Engineer: What surface does this 90-residue minibinder cover on its target, a DUF371 domain-containing protein from Nitrososphaerota?

The target sequence: MLTEEIQFCGHKNIRSLHTRTIEITKDPNLTLNGDCIIGVSATKSCSDLTSAMKNKIRRNRSIVEIDLIVEPFSIKIHGIGNDNLLLTHLHDIVLRKSNFICDRTLCLSCNVSAIQIPRKMIDLLKDPSKQGLLVIGVE

The starting binder: NEIERRLDEAVAEIERQKARFAANPLVVDDLEDLIEDVRRIEQRAQYGGSPPAFGRELLTLLNQFAQQFPVLRAAIEPVKRVVRRAFLGQ

A model of the two together, with the target as the first chain:
């Protein structure tokens, strides 16, 4: 299994209420309108993923396993890769329950969206000094 | 601000198109995903940028969406016209 880790920071405006997506972003700022965003100041965007990781995700039906870690809690999220995924966005990564592909889309048909993340984890992420980790794994 | 007002016009047109599909929850969900991606641009606009640059970004998103959901291609055309008028002066 190939893995890649992305660290991000919390933010006071994180709400994590979006019913269909999860997002992390390199942008340091977040308004209350960003219902999908669970992390800011991320260390990597879609474009920053290694070529080896992008190639594995860009395979139809590839299983993308994602560990979301906000110490002391973690959850597993699964999605599906696709050979049409662009993985080119300079700032953002979006996990989608749908099959919509744009420059920000990491994976599709995800089993978890922002509103389904345990509130205990989201409450920790409202502290700007808190850090979280997204571990992307693909066979 | 002015970019937010122009984005509101684009979102309003997507909402009008979404109302036409109220009986099809999967289509409604896809159009709501599109609205959220359009709204994400609004967040970035608070930190600067130009109307033509945002207009081109929006048209790219709308074209990608219409390509992937051909049943919605006709519904996306009025949205593209609003974006061209509001952001590109067309």

Analyst: A patch of strands and loops. Binder helix 2 crosses the target's charged Arg20, Glu23, Asp92, Arg96 and Arg104, while helix 3 meets its Phe100. All structures and binding outcomes here are computed, not measured.

Engineer: Call the best design so far the parent. Binder Gln46 rests against target Thr31, and binder Leu61 against target Phe100. Would Q46G+L61F change binding?

Analyst: Yes, it is predicted to weaken. Phe61 still meets target Phe100, but Gly46 has no lasting contact. Glycine may loosen helix 2, though either mutation could be responsible.

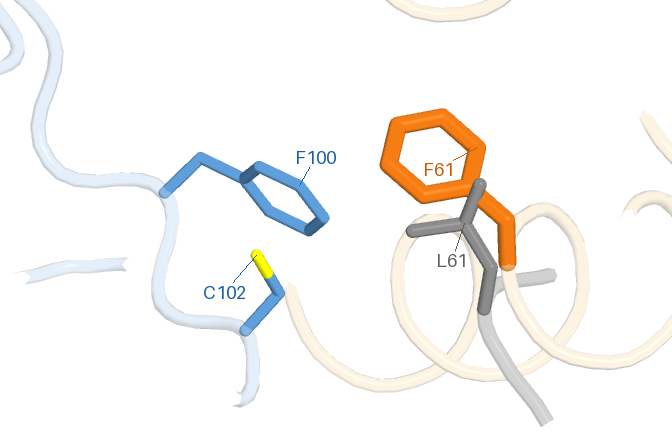
L61F beside target Phe100 and Cys102, with the old side chain gray, the new one orange and target residues blue. Here and below, any dashes link polar atoms that lie close in one sampled model; the description keeps to bonds found in a majority of the models.

Engineer: Binder Asp33 forms a salt bridge with target Arg20 and a hydrogen bond to Ser98, while binder Gln64 grazes the target. After D33P+Q64R, is binding more or less avid?

Analyst: Less avid, the prediction suggests. Arg64 pairs with target Asp103, but Pro33 trades both polar links for contact with target Phe100. Proline probably also strains helix 2.

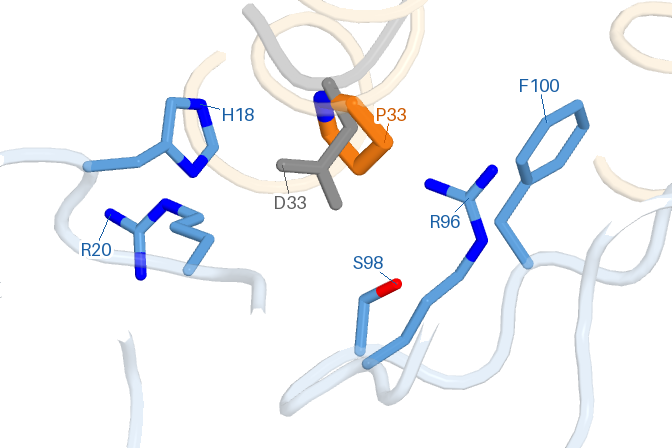
D33P with target Arg20, Ser98 and Phe100.

Engineer: Binder Asp29 and Phe65 lie against target Arg20 and Phe100, respectively. What is the expected effect of D29Y+F65L?

Analyst: It is expected to diminish binding. Tyr29 contacts target Arg20 and Ser98. Leu65 still reaches target Phe100, but binder Gln68 and Phe69 lose that ring, so the packing around it may be disturbed.

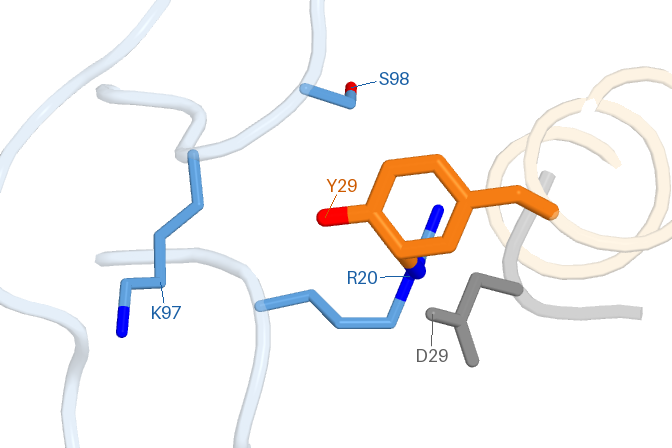
D29Y with target Arg20, Lys97 and Ser98.

Engineer: The parent still has Asp33 on target Arg20 and Ser98, and Phe65 on target Phe100. Can D33E+F65M out-bind it?

Analyst: It is predicted to, and becomes the parent. Glu33 keeps the old links, touches target Thr21 and adds a salt bridge to target Arg96, while Met65 stays on Phe100. Glutamate's extra carbon plausibly lets it span both arginines, though the two mutations are not separated.

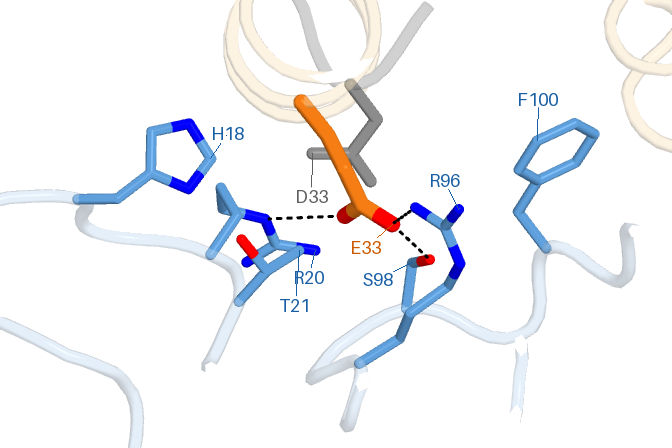
D33E with target Arg20, Thr21, Arg96 and Ser98.

Engineer: Binder Glu42, in helix 2, only brushes target Asn33. Does binding rise after E42D?

Analyst: No, predicted binding stays flat, so the parent stands. Asp42 is just as peripheral, which probably makes its length unimportant.

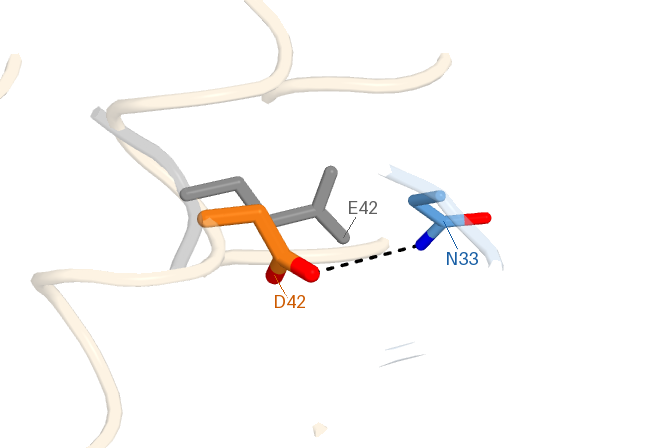
E42D near target Asn33.

Engineer: Binder Glu33 pairs with target Arg20 and Arg96, and binder Asp37 with target Arg96 and Arg104. Is E33L+D37W a stronger binder than the parent?

Analyst: No, it is predicted to be far weaker. The binder cannot be placed reliably, so its new contacts are unknown. Replacing both acids with hydrophobic groups presumably leaves the target's arginines without charge partners.

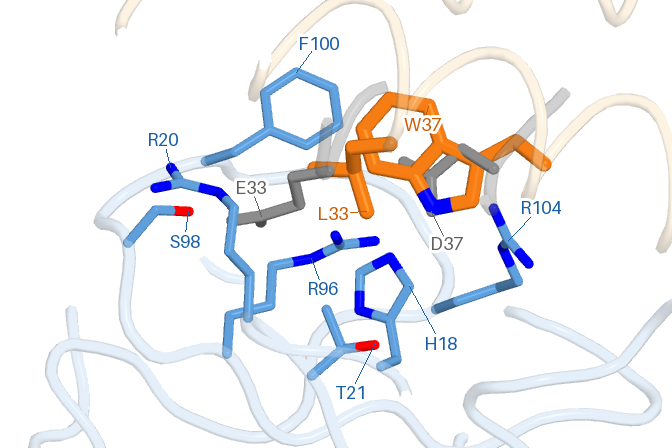
E33L+D37W with target Arg20, Arg96 and Arg104.

Engineer: Binder Glu4, in helix 1, scarcely reaches target Asn33. Would E4D bind any differently?

Analyst: Essentially no differently, as modelled, and Glu4 stays. Asp4 has no persistent contact, suggesting that this position contributes little.

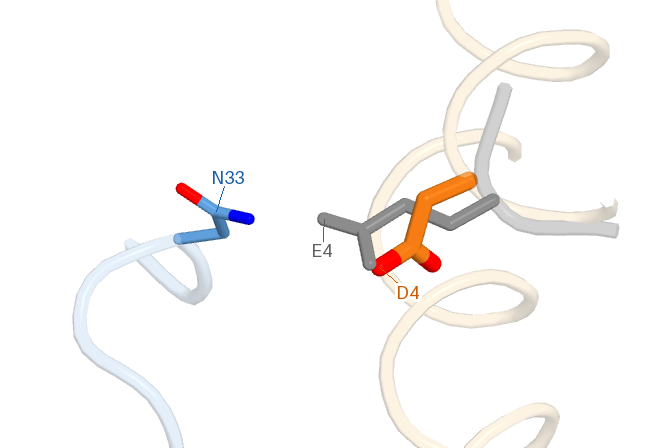
E4D near target Asn33.

Engineer: Binder Tyr47 hydrogen-bonds to target Asn29, and binder Glu33 spans the two arginines. Is E33D+Y47Q more or less avid?

Analyst: Less avid, by prediction. Gln47 hardly reaches target Asn29, and Asp33 loses target Arg96 and Thr21. That fits a need for length at position 33, although two things change at once.

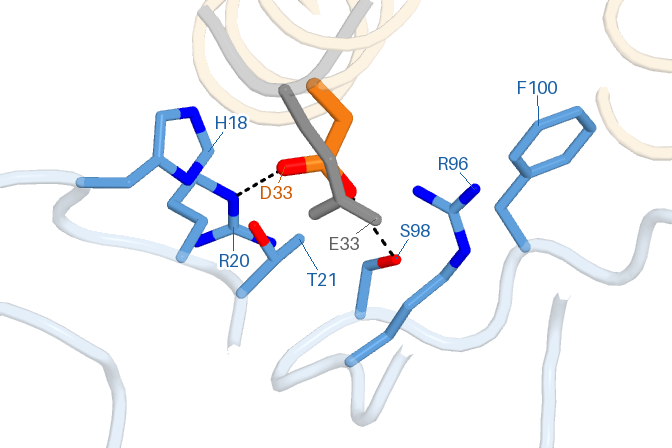
E33D with target Arg20, Thr21 and Arg96.

Engineer: Binder Arg39, in helix 2, skims target Asn33. In short, what should R39K do to binding?

Analyst: It is expected to have no effect and is not kept. Lys39 retains the charge and the marginal contact, probably explaining the tie.

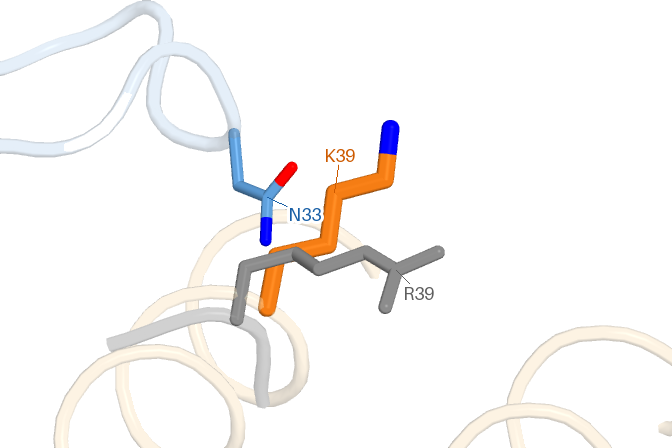
R39K near target Asn33.

Engineer: Binder Glu32 has a backbone hydrogen bond with target His18, and binder Gln64 now leans on target Phe100. Can E32D+Q64I out-bind the parent?

Analyst: No, it falls far short in the prediction. Asp32 loses that bond, Ile64 shifts to target Leu86, and binder Glu33 leaves target Thr21. Both helices may sit less well, with neither mutation singled out.

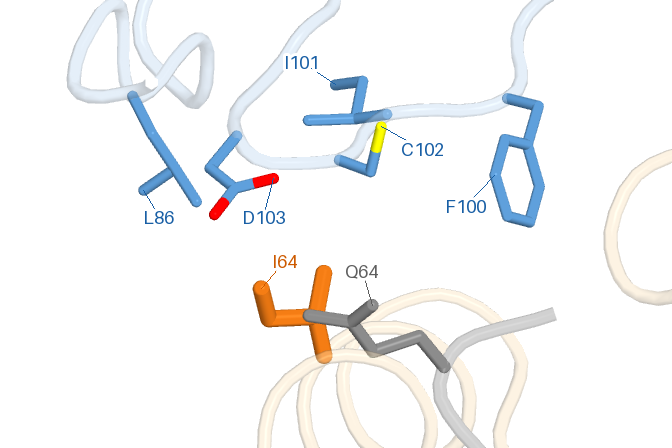
Q64I with target Leu86, Phe100 and Asp103.

Engineer: Binder Gln43 touches target Leu30. Binder Gln68 contacts target Phe100 and Ile101, hydrogen-bonding to the latter's backbone. Determine whether binding rises after Q43R+Q68L.

Analyst: No, computed binding falls sharply. No dependable bound arrangement emerges, so contacts cannot explain it. Leucine's side chain cannot make that hydrogen bond, and arginine might fit poorly beside target Leu30.

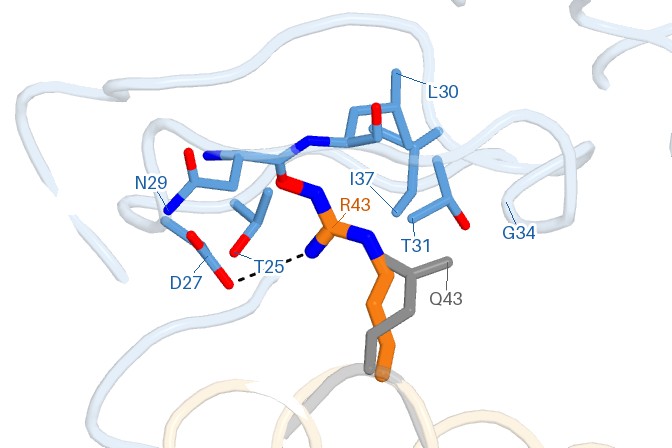
Q43R with target Asn29, Leu30 and Thr31.

Engineer: Binder Tyr47 lies against target Asn29 and bonds to it. Is Y47N a stronger binder?

Analyst: No, it is predicted to be equivalent, so tyrosine stays. Asn47 holds no stable contact, which suggests that this interaction is dispensable.

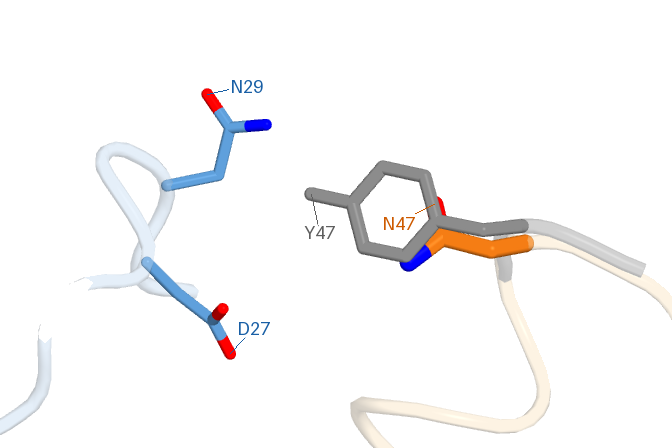
Y47N with target Asp27 and Asn29.

Engineer: Binder Glu32 bonds with target His18, and binder Glu33 with target Arg20, Arg96 and Ser98. Would E32Q+E33S alter binding?

Analyst: Yes, modelled binding is much weaker. Gln32 loses regular contact, and Ser33 makes only a hydrogen bond to target Arg20. Removing two negative charges beside the arginines is the likely cost.

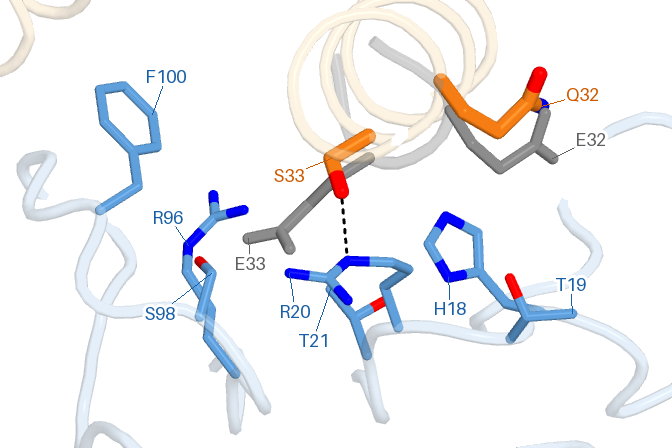
E32Q+E33S with target His18, Arg20 and Arg96.

Engineer: Binder Arg40 forms salt bridges with target Glu23 and Asp92 and bonds to Thr25, but sits near the target's positive Arg104. After R40W, is binding more or less avid?

Analyst: Less avid, it seems from the prediction. Trp40 rests on target Thr25, Ile37 and Asp92, hydrogen-bonding to the last. Losing the salt bridges apparently outweighs any relief from repulsion.

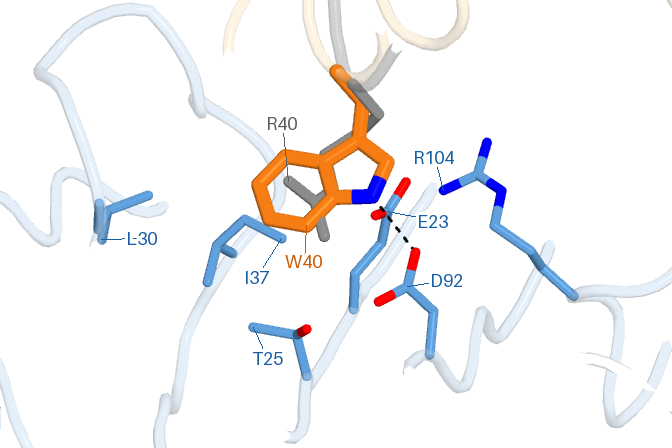
R40W with target Glu23, Thr25, Asp92 and Arg104.

Engineer: Binder Asp30 has a salt bridge to target Arg20, and binder Met65 touches target Phe100. What effect is expected from D30N+M65Y?

Analyst: It is expected to enhance binding, and both mutations carry forward. Asn30 gives up the bridge and just grazes target Ser98, Tyr65 sits against target Phe100, and binder Glu33 gains a bond to the Ser98 backbone. Aromatic packing or a better-seated Glu33 may help, but neither mutation can take sole credit.

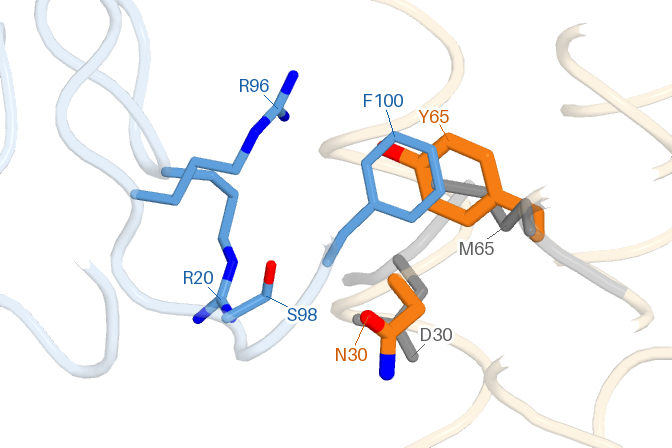
D30N+M65Y with target Arg20, Ser98 and Phe100.

Engineer: In this parent, Tyr47 still hydrogen-bonds to target Asn29. Can Y47R out-bind it?

Analyst: No, the prediction is a tie, and the parent stays. Arg47 pairs with target Asp27, but binder Glu33 and Gln43 lose bonds to the target backbone. Gains and losses may cancel, or position 47 may simply matter little.

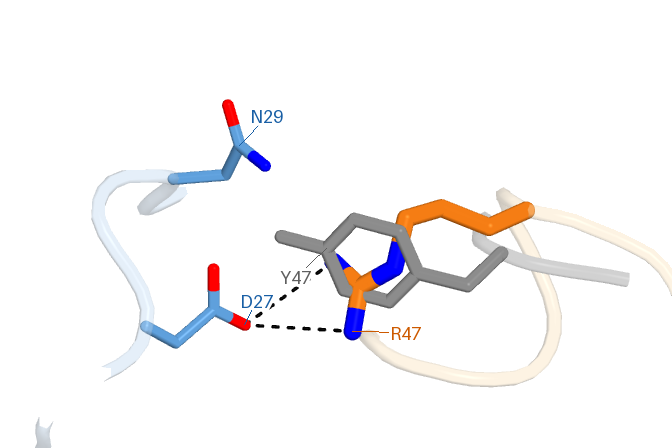
Y47R with target Asp27 and Asn29.

Engineer: Binder Glu32 now rests on target Arg20, while binder Glu33 holds target Arg20, Arg96 and Ser98. Does binding rise after E32L+E33S?

Analyst: No, predicted binding drops steeply. Leu32 and Ser33 make only glancing contact. Again, a short, neutral serine seems unable to replace the bridging acid, though position 32 also changes.

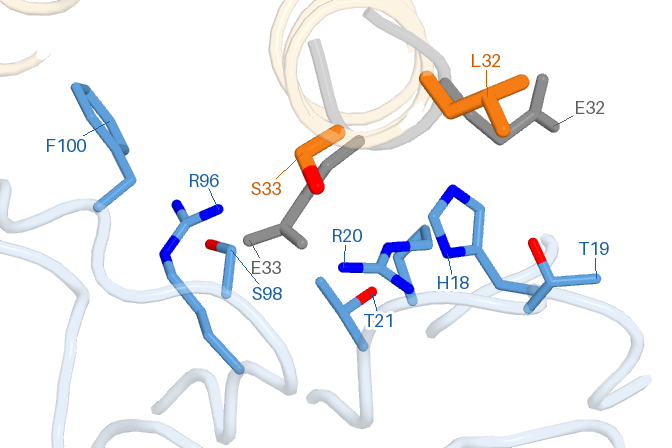
E32L+E33S with target Arg20, Arg96 and Ser98.

Engineer: Binder Glu36 touches target His18 and Cys36, bonds to that cysteine's backbone, and lies close to target Asp35. Is E36G a stronger binder?

Analyst: Yes, it is predicted to be stronger and becomes the parent. Gly36 merely brushes target His18. Removing repulsion from target Asp35, or relieving crowding, may outweigh the lost contacts and glycine's low helix propensity.

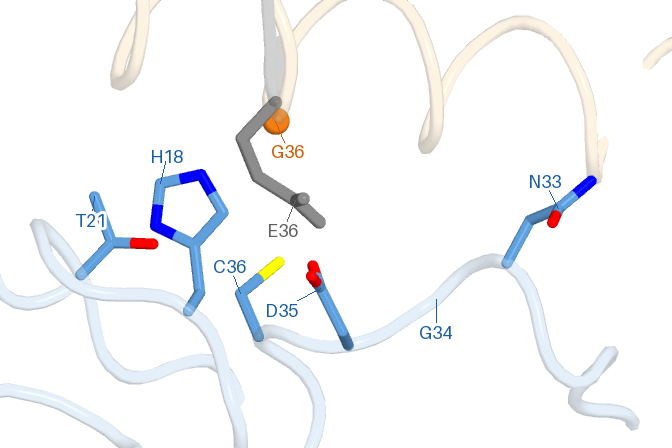
E36G with target His18, Asp35 and Cys36.

Engineer: Binder Tyr47 rests against target Asn29 here. Would Y47Q alone make any difference?

Analyst: Essentially none to computed binding, so it is not kept. Gln47 scarcely meets target Asn29. This points to E33D as the cause of the E33D+Y47Q loss, although the parents differ.

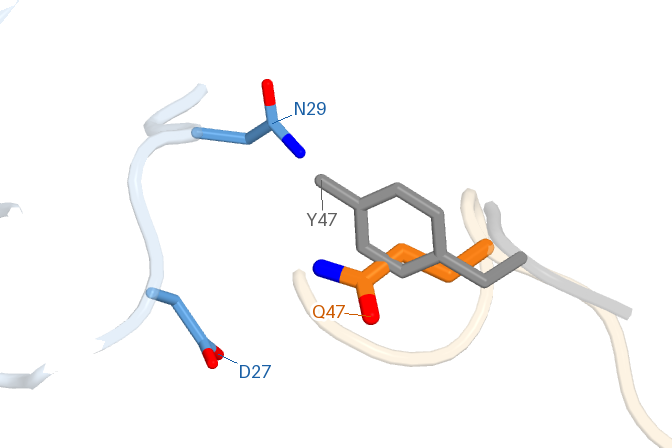
Y47Q with target Asp27 and Asn29.

Engineer: Which design ranks best overall?

Analyst: The one carrying D30N+D33E+E36G+F65Y relative to the start. It is predicted to bind far better, with a confidently modelled interface.

Its sequence: NEIERRLDEAVAEIERQKARFAANPLVVDNLEELIGDVRRIEQRAQYGGSPPAFGRELLTLLNQYAQQFPVLRAAIEPVKRVVRRAFLGQ

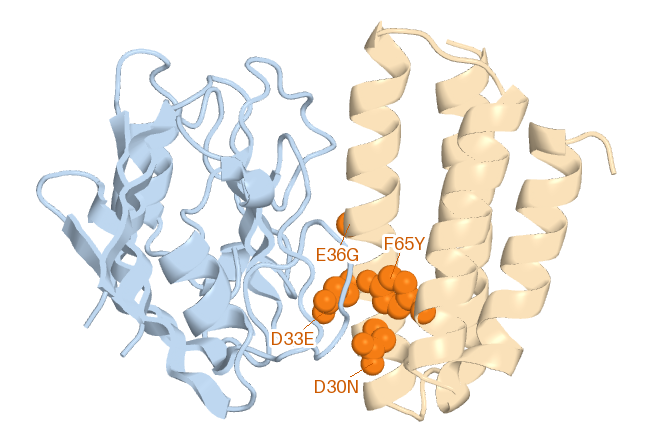
The final complex, with the target pale blue, the binder pale orange and side chains that differ from the start as orange spheres.

Engineer: What does this target want from a binder?

Analyst: The predictions favor matched charges along helix 2. Binder Glu33 has the reach to join target Arg20 and Arg96, binder Asp37 pairs with target Arg96 and Arg104, and binder Arg40 meets target Glu23, Asp27 and Asp92. Binder Asp29 and Glu32 also flank target Arg20. At binder position 36, near target Asp35, glycine is favored over glutamate.

They also favor enclosing target Phe100, here with binder Leu61, Gln64, Tyr65, Gln68 and Phe69. The Gln68 amide additionally bonds to the target backbone. Evidence for this cluster comes from paired mutations, so individual preferences are less certain.

The changes tried at binder positions 4, 39, 42 and 47 alone leave predicted binding about level. The predictions argue against shortening Glu33 or replacing it with proline, removing the acids at positions 32, 33 and 37, trading Arg40's charge for bulk, and loosening the cluster around target Phe100.